# Substitutions in a minibinder against a cyclophilin TM1367-like protein

The target is a cyclophilin TM1367-like domain-containing protein from Pseudomonadota.

Target sequence: MRKLKISVGKVHLEVELLDTPTADAIYAAAPFESRAATWDGEVYFTIPVKAEREADARAVVELGELAYRVEGEAVVIAFAPTPASVGDEIRLAAPENIWAKGPVEPHAMLKIEPGELVKVEPVSA

Starting binder sequence: NEEEEEEEKERLIKEFNKLAKRVHKKIKELRKKGFPEDVKEEDVLKLLVKIYVYNGRMPEMSKEELEKIIKEMEEFLKIVLQ

Co-folded model of the target and the binder:
């Protein structure tokens, strides 16, 4: 199972990649850097990857699933209800590609501030 | 000229942030009470996606792009306010 380490400021997350075209492209592009953006229920950052929306893209995600927002060419870590959500669900504003899973902790995500340095790196040498 | 453009862009970024907060609050309200008949949920969610994209790429946005999204947000708010 392919893995990436994502660091956002002091927060570190090791994610396992799914077998998808988006995951392939992100893995091939690593390592890279970015800057965090935050919004209600989301931490996200632009990445140097263009990928098309996949047939199984989803708007409703489970905690720990990582998305790729096609419209923004960005990784999205949704960890709480957003303005698009119905009830307590975690919902993206549009269906997006799910490409990885990892141990996302909402309390850690809440501490991330906009502009924090993001690093995405392969786990093994 | 570049100094004036950068100062104007900074002003537009502040306006974008102010409007984006208002739009998010209103979308949350509409999700709870229902969208007006002449407002399609699909169009509102497309605006939300665009706001996310601009927010995530703010340093790279031009003055013209910022003016356009600001106008879109203002038009949305005008339509949904009483």

All structures and binding effects described here are computed rather than measured.

## Candidate 1: R31E + V49Y

R31E + V49Y is predicted to diminish binding sharply. In the starting binder, R31 on helix 1 rests against target A84 and hydrogen-bonds to its backbone, while V49 on helix 2 meets target E71 and A93. The candidate cannot be placed reliably on the target. Tyrosine may be too bulky for the valine's site, but either substitution could be responsible. The starting design remains the running best.

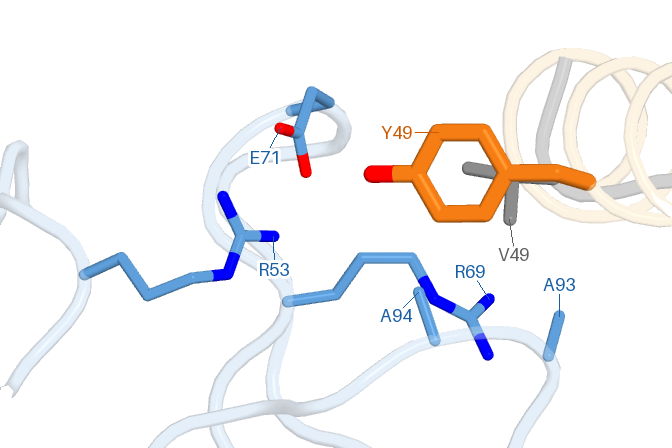
V49Y near target R69, E71, A93 and A94, with the old side chain in gray, the new one in orange and target residues in blue. Here and below, any dashes link polar atoms that lie close in one sampled model; some don't hold up in repeat predictions, and the text doesn't count them.

## Candidate 2: Y52W

With Y52W, predicted binding diminishes. Binder Y52, on helix 2, lies against target W39, E42 and R69 and forms a backbone hydrogen bond with target Y44. Tryptophan adds packing with target Y44 and V76 and a hydrogen bond to E42, but binder A20 loses its contact with target W39, and binder H24 its hydrogen bond to it. The larger ring may fit only at the expense of helix 1. It is not retained.

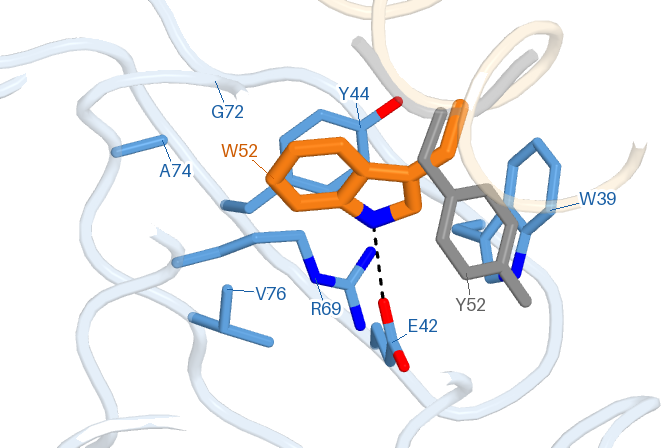
Y52W among target W39, E42, Y44, R69 and V76.

## Candidate 3: G56S

G56S leaves predicted binding essentially unchanged. The glycine, on binder helix 2, only grazes target A37, Y44 and T46. Serine settles against target Y44, while binder I51 loses contact with target W39. Gain and loss may offset each other, and the glycine stays.

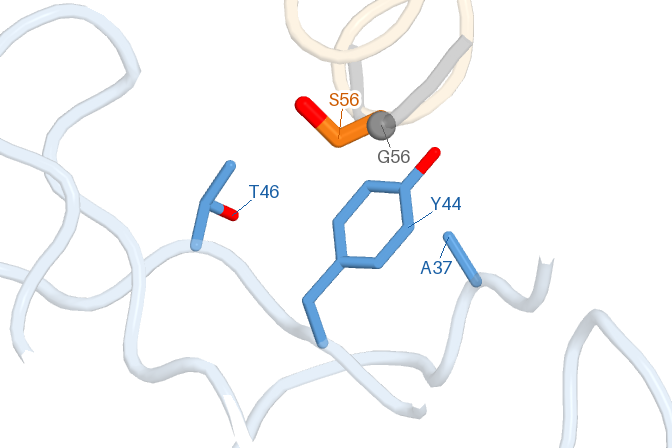
G56S beside target A37, Y44 and T46.

## Candidate 4: Y52L

Y52L is predicted to boost binding. Leucine keeps the contacts with target W39 and R69 and the backbone hydrogen bond with target Y44, and it packs against Y44 in place of E42. Binder H24 gains a hydrogen bond to target D40, and binder N55 one to the backbone of target T38, although binder L45 leaves target A84. A compact hydrophobic side chain plausibly suits these aromatic surroundings while letting its neighbors settle. This candidate becomes the running best.

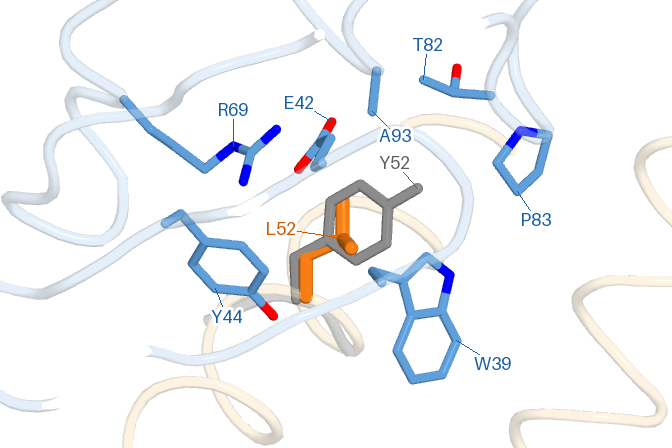
Y52L surrounded by target W39, E42, Y44 and R69.

## Candidate 5: V53P

Introducing V53P greatly diminishes predicted binding. Binder V53 sits against target E71 and G72, and the proline variant yields no dependable model of the complex. Proline lacks the backbone amide hydrogen that a helix uses for hydrogen bonding, so it probably distorts helix 2 right beside binder L52. Valine is kept.

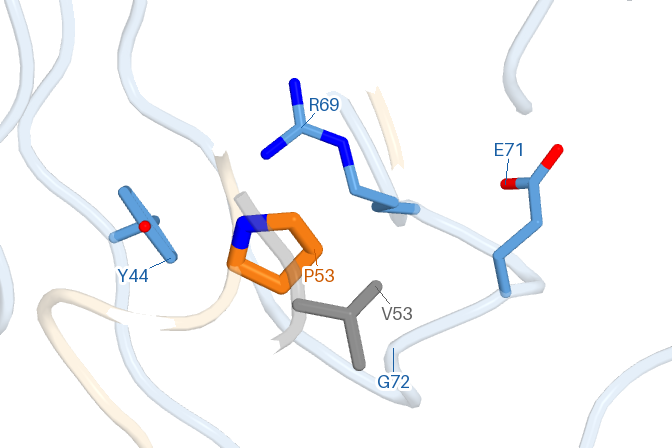
V53P laid onto the earlier design's pose, near target Y44, R69, E71 and G72.

## Candidate 6: H24S + L30F

Together, H24S + L30F boost predicted binding. Both lie on binder helix 1. H24 hydrogen-bonds to target W39 and D40 and touches P83, whereas serine only brushes these residues. Neither leucine nor phenylalanine at binder position 30 makes lasting contact with the target. The contacts therefore do not explain the gain, though relief of crowding or better packing within the binder is possible. Both substitutions enter the running best.

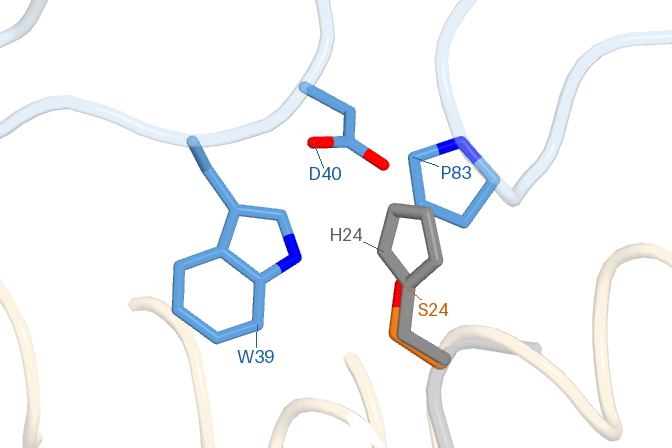
H24S next to target W39, D40 and P83.

## Candidate 7: V49I + I51V + R57K

The combination V49I + I51V + R57K is expected to diminish binding. These helix 2 positions keep their partners: binder 49 meets target E71 and A93, binder 51 meets target W39, and binder 57 meets target T46, with lysine also reaching target G72. Binder L52, however, loses its contact with target R69. Even conservative substitutions may thus shift how the helix sits. None is carried forward.

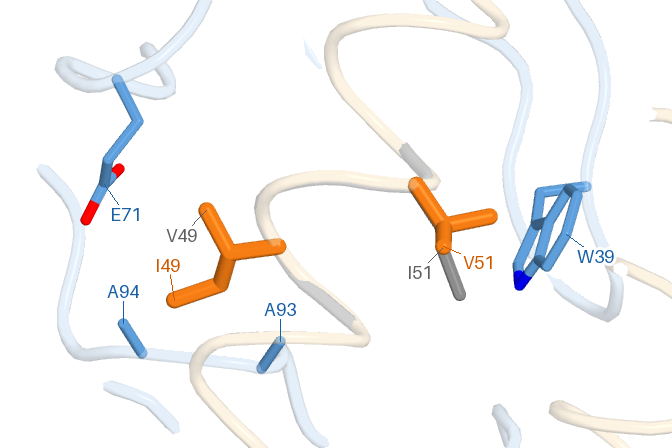
V49I and I51V with target W39, E71, A93 and A94.

## Candidate 8: N17Y + K28R + K32Q

For N17Y + K28R + K32Q, the prediction is a boost in binding. On binder helix 1, N17 has no stable target partner, whereas tyrosine reaches target W39. Arginine at binder position 28 preserves the lysine's salt bridge to target D40 and its contact with target P83, and binder position 32 stays clear of the interface. The added aromatic packing is a possible contributor, but its effect is not isolated. All three join the running best.

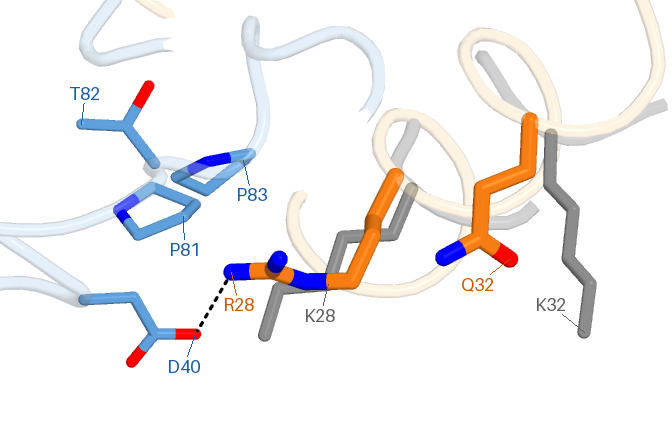
K28R and K32Q, shown with target D40, P81, T82 and P83.

## Candidate 9: L52A + V53I

L52A + V53I is predicted to diminish binding severely. In the running best, L52 contacts target W39, Y44 and R69, and binder V53 contacts target E71 and G72. No trustworthy bound arrangement emerges for the candidate. Alanine may leave a cavity, isoleucine may crowd its site, or both. The pair is set aside.

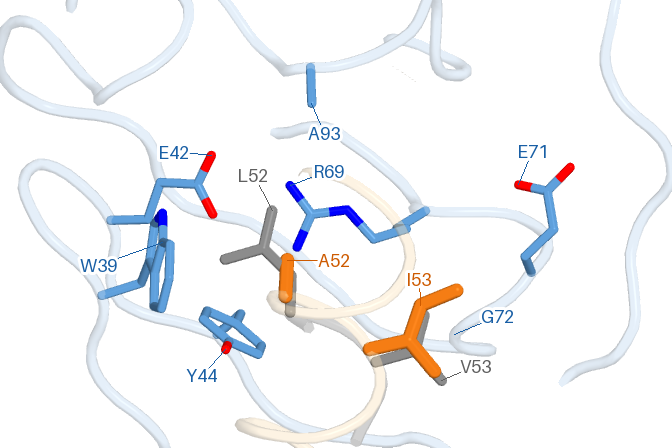
L52A and V53I facing target W39, Y44, R69, E71 and G72.

## Candidate 10: L48T + N55K

L48T + N55K diminishes computed binding. On binder helix 2, L48 touches target A93, while threonine touches target W39 instead. Lysine keeps binder N55's hydrogen bond to the target T38 backbone but loses both the hydrogen bond to target Y44 and the packing with W39. Binder Y17, A20 and S24 also stop packing against that tryptophan, suggesting a looser fit around it. The running best is unchanged.

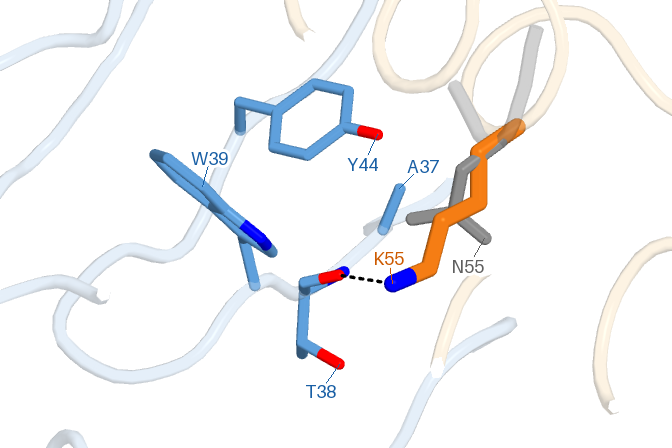
N55K alongside target A37, T38, W39 and Y44.

## Candidate 11: R31D + L45S + V53Y

With R31D + L45S + V53Y, binding is predicted to diminish steeply. The short aspartate gives up binder R31's hold on target A84 and merely skims target S85 and V86. On binder helix 2, serine replaces L45's marginal contacts with a hydrogen bond to the target A93 backbone. Binder Y53 retains target G72 but loses E71, and binder L52 parts from target R69. The bulky tyrosine may displace the helix, though the causes cannot be separated. All three are dropped.

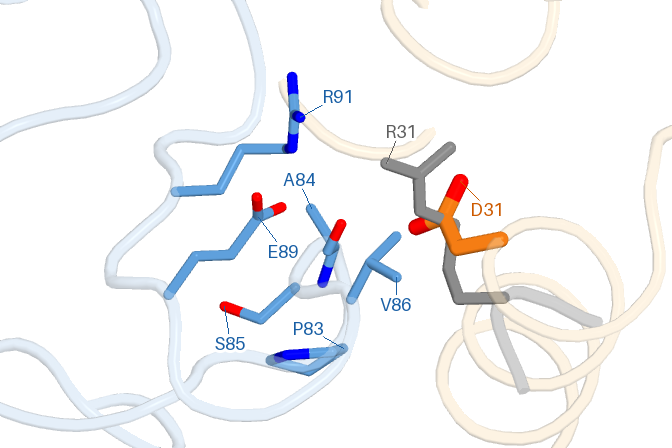
R31D near target A84, S85, V86, E89 and R91.

## Candidate 12: L81N

L81N has no clear effect on predicted binding. This loop position near the binder's C-terminus engages the target with neither side chain, which probably accounts for the tolerance. Binder R28 loses its contact with target P83 at no evident cost. The running best keeps leucine.

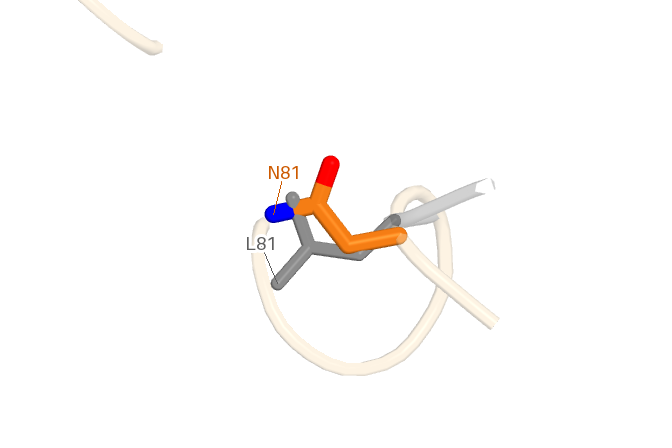
L81N, with no target residue close enough to be drawn.

## Candidate 13: R11K

After R11K, predicted binding is about the same. The substitution preserves a positive charge on binder helix 1, and neither residue has a persistent target contact, so the interface has little reason to respond. Arginine is retained.

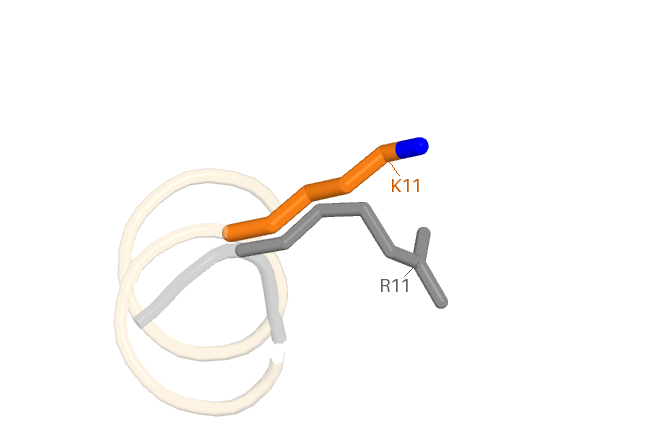
R11K, with no target residue near enough to appear.

## Candidate 14: N55Y

N55Y is predicted to diminish binding drastically. Tyrosine still hydrogen-bonds to the target T38 backbone and touches target W39, and it adds contact with target A37, but the hydrogen bond to target Y44 disappears. Target W39 also loses its packing with binder Y17 and the hydrogen bond that S24 makes to it in the running best. Since lysine also forfeited the bond to target Y44, the site appears to suit asparagine's short polar side chain, which stays.

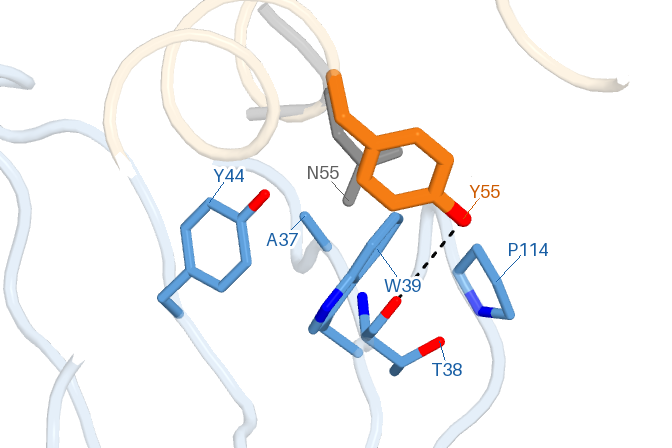
N55Y among target A37, T38, W39 and Y44.

## Candidate 15: K21P + I27V + R57L

K21P + I27V + R57L makes little difference to predicted binding. On binder helix 1, positions 21 and 27 have only glancing contact with target W39 and P83, respectively, before and after. Binder R57 hydrogen-bonds to the target G72 backbone in the running best, whereas leucine just grazes target T46. Binder Y17 also loses target W39, so neither of these interactions seems essential. The contacts do not explain why a helical proline is tolerated here. The candidate is not adopted.

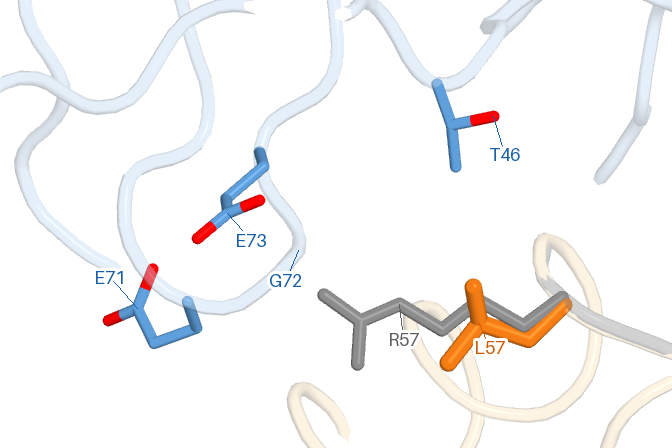
R57L beside target T46, E71, G72 and E73.

## Candidate 16: R31M

With R31M, predicted binding holds steady. Methionine keeps the packing against target A84, losing the hydrogen bond to its backbone but also removing a positive charge near target R91. Binder Q32 gains a hydrogen bond to the target G87 backbone, and binder L45 and L48 reach target A84 and P83, respectively. These effects may balance, implying that the position need not be charged. The running best keeps R31.

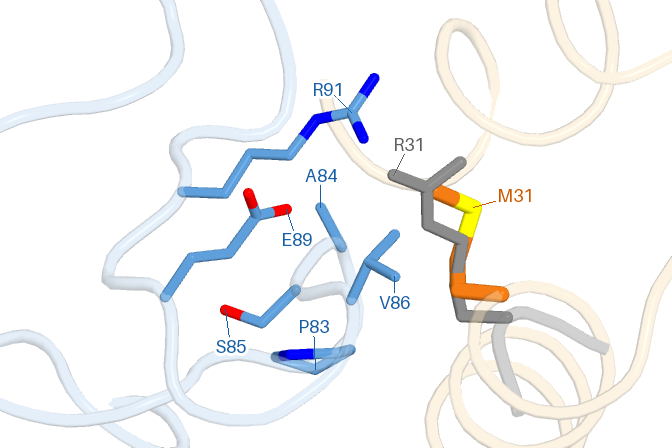
R31M with target P83, A84, S85 and R91.

## Candidate 17: Y17H + R57D

The pair Y17H + R57D is expected to diminish binding. Histidine does not maintain binder Y17's contact with target W39, and aspartate exchanges binder R57's hydrogen bond to target G72 for a faint contact with target T46. Candidate 15 lost the same interactions without a clear penalty, so another factor may matter, such as repulsion between the aspartate and nearby target E71 and E73. Neither substitution is tested alone, and neither is kept.

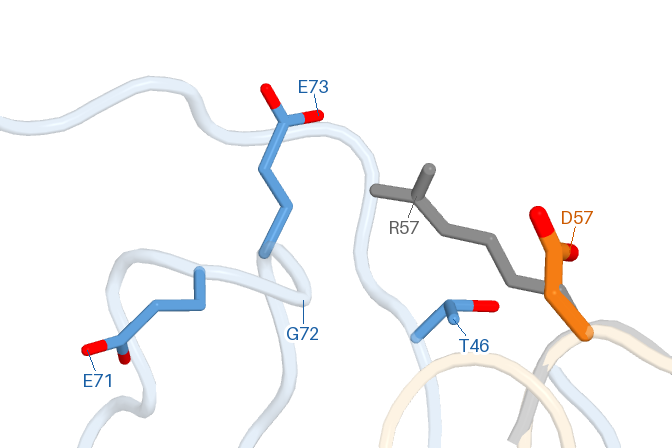
R57D near target T46, E71, G72 and E73.

## Candidate 18: R28E + I51V + R57K

R28E + I51V + R57K leaves computed binding roughly level. Binder E28 still touches target P83 but replaces the salt bridge to target D40 with a pairing of like charges. Binder V51 stays against target W39, and binder K57 packs against target T46 and G72 in place of arginine's hydrogen bond. The salt bridge is apparently dispensable or compensated. Because I51V and R57K also occur in candidate 7, suspicion there falls on V49I, although the backgrounds differ. The running best stands.

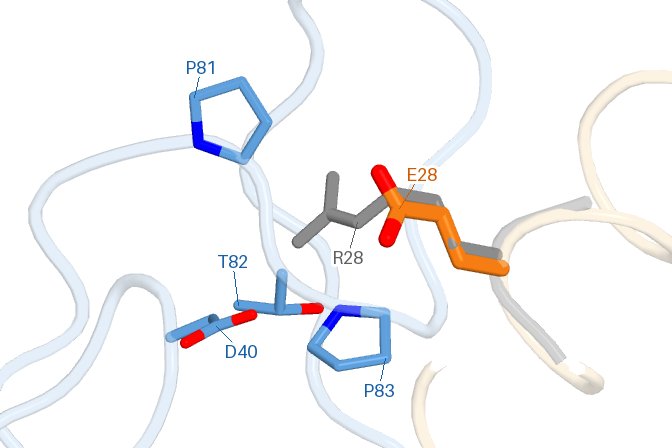
R28E facing target D40, P81, T82 and P83.

## Candidate 19: S24H + F30L

S24H + F30L, which restores the starting residues, is predicted to diminish binding greatly. Binder S24 packs against and hydrogen-bonds to target W39, whereas histidine engages target D40 and P83 instead, and binder R28 loses its contact with that proline. Binder position 30 remains off the interface. The reversal supports the value of S24 and F30 as a pair without dividing the credit, and both are retained.

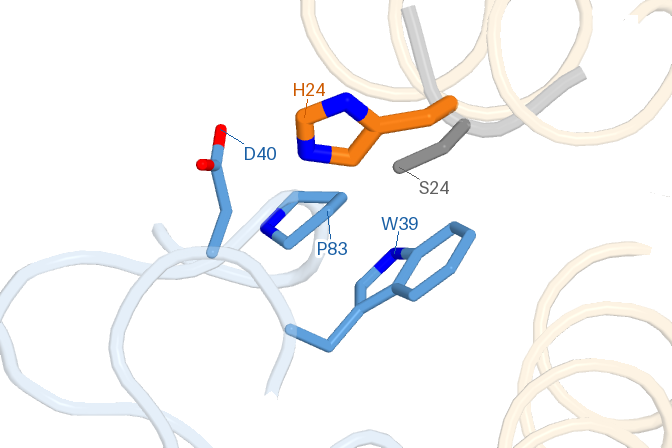
S24H next to target W39, D40 and P83.

## The final design: N17Y + H24S + K28R + L30F + K32Q + Y52L

The best design overall is candidate 8, which includes the substitutions of candidates 4 and 6. It is predicted to bind far better than the starting design, and its interface is modelled with confidence.

Final binder sequence: NEEEEEEEKERLIKEFYKLAKRVSKKIREFRQKGFPEDVKEEDVLKLLVKILVYNGRMPEMSKEELEKIIKEMEEFLKIVLQ

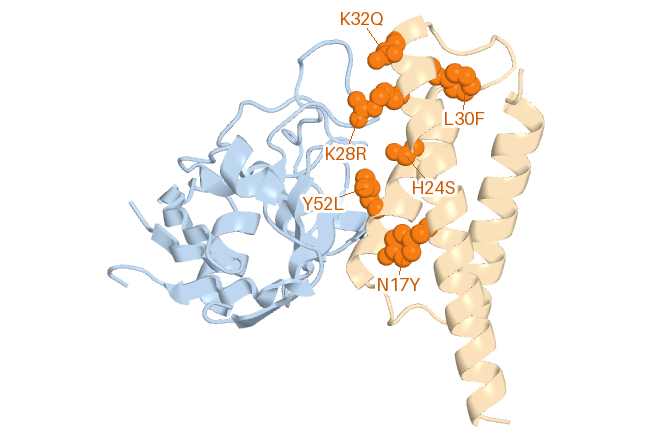
The whole final complex, with the target in pale blue, the binder in pale orange and side chains that differ from the start as orange spheres.

## What this target wants from a binder

The predictions favor a binder that surrounds target W39 and engages neighboring Y44. Binder Y17, A20 and S24 approach the tryptophan from helix 1, and binder I51, L52 and N55 from helix 2. The clearest preferences, each supported by single substitutions, are a medium-sized hydrophobic residue at binder position 52, where leucine outperforms tyrosine and tryptophan, and asparagine at 55, which hydrogen-bonds to target T38 and Y44. A small serine at binder position 24 is favored together with phenylalanine at 30.

Beside this center, the predictions favor keeping compact valines at binder positions 49 and 53, against target E71, G72 and A93. Binder position 31 can meet target A84 with either arginine or methionine. Binder positions 28 and 57 accept some variety, and the substitutions at 11, 56 and 81 make little difference.

The predictions argue against proline at binder position 53, tryptophan at 52 and tyrosine at 55. With less certainty, because these appear only in combinations, they also disfavor larger residues at 49 or 53, alanine at 52, lysine at 55, and acidic residues at 31 or 57.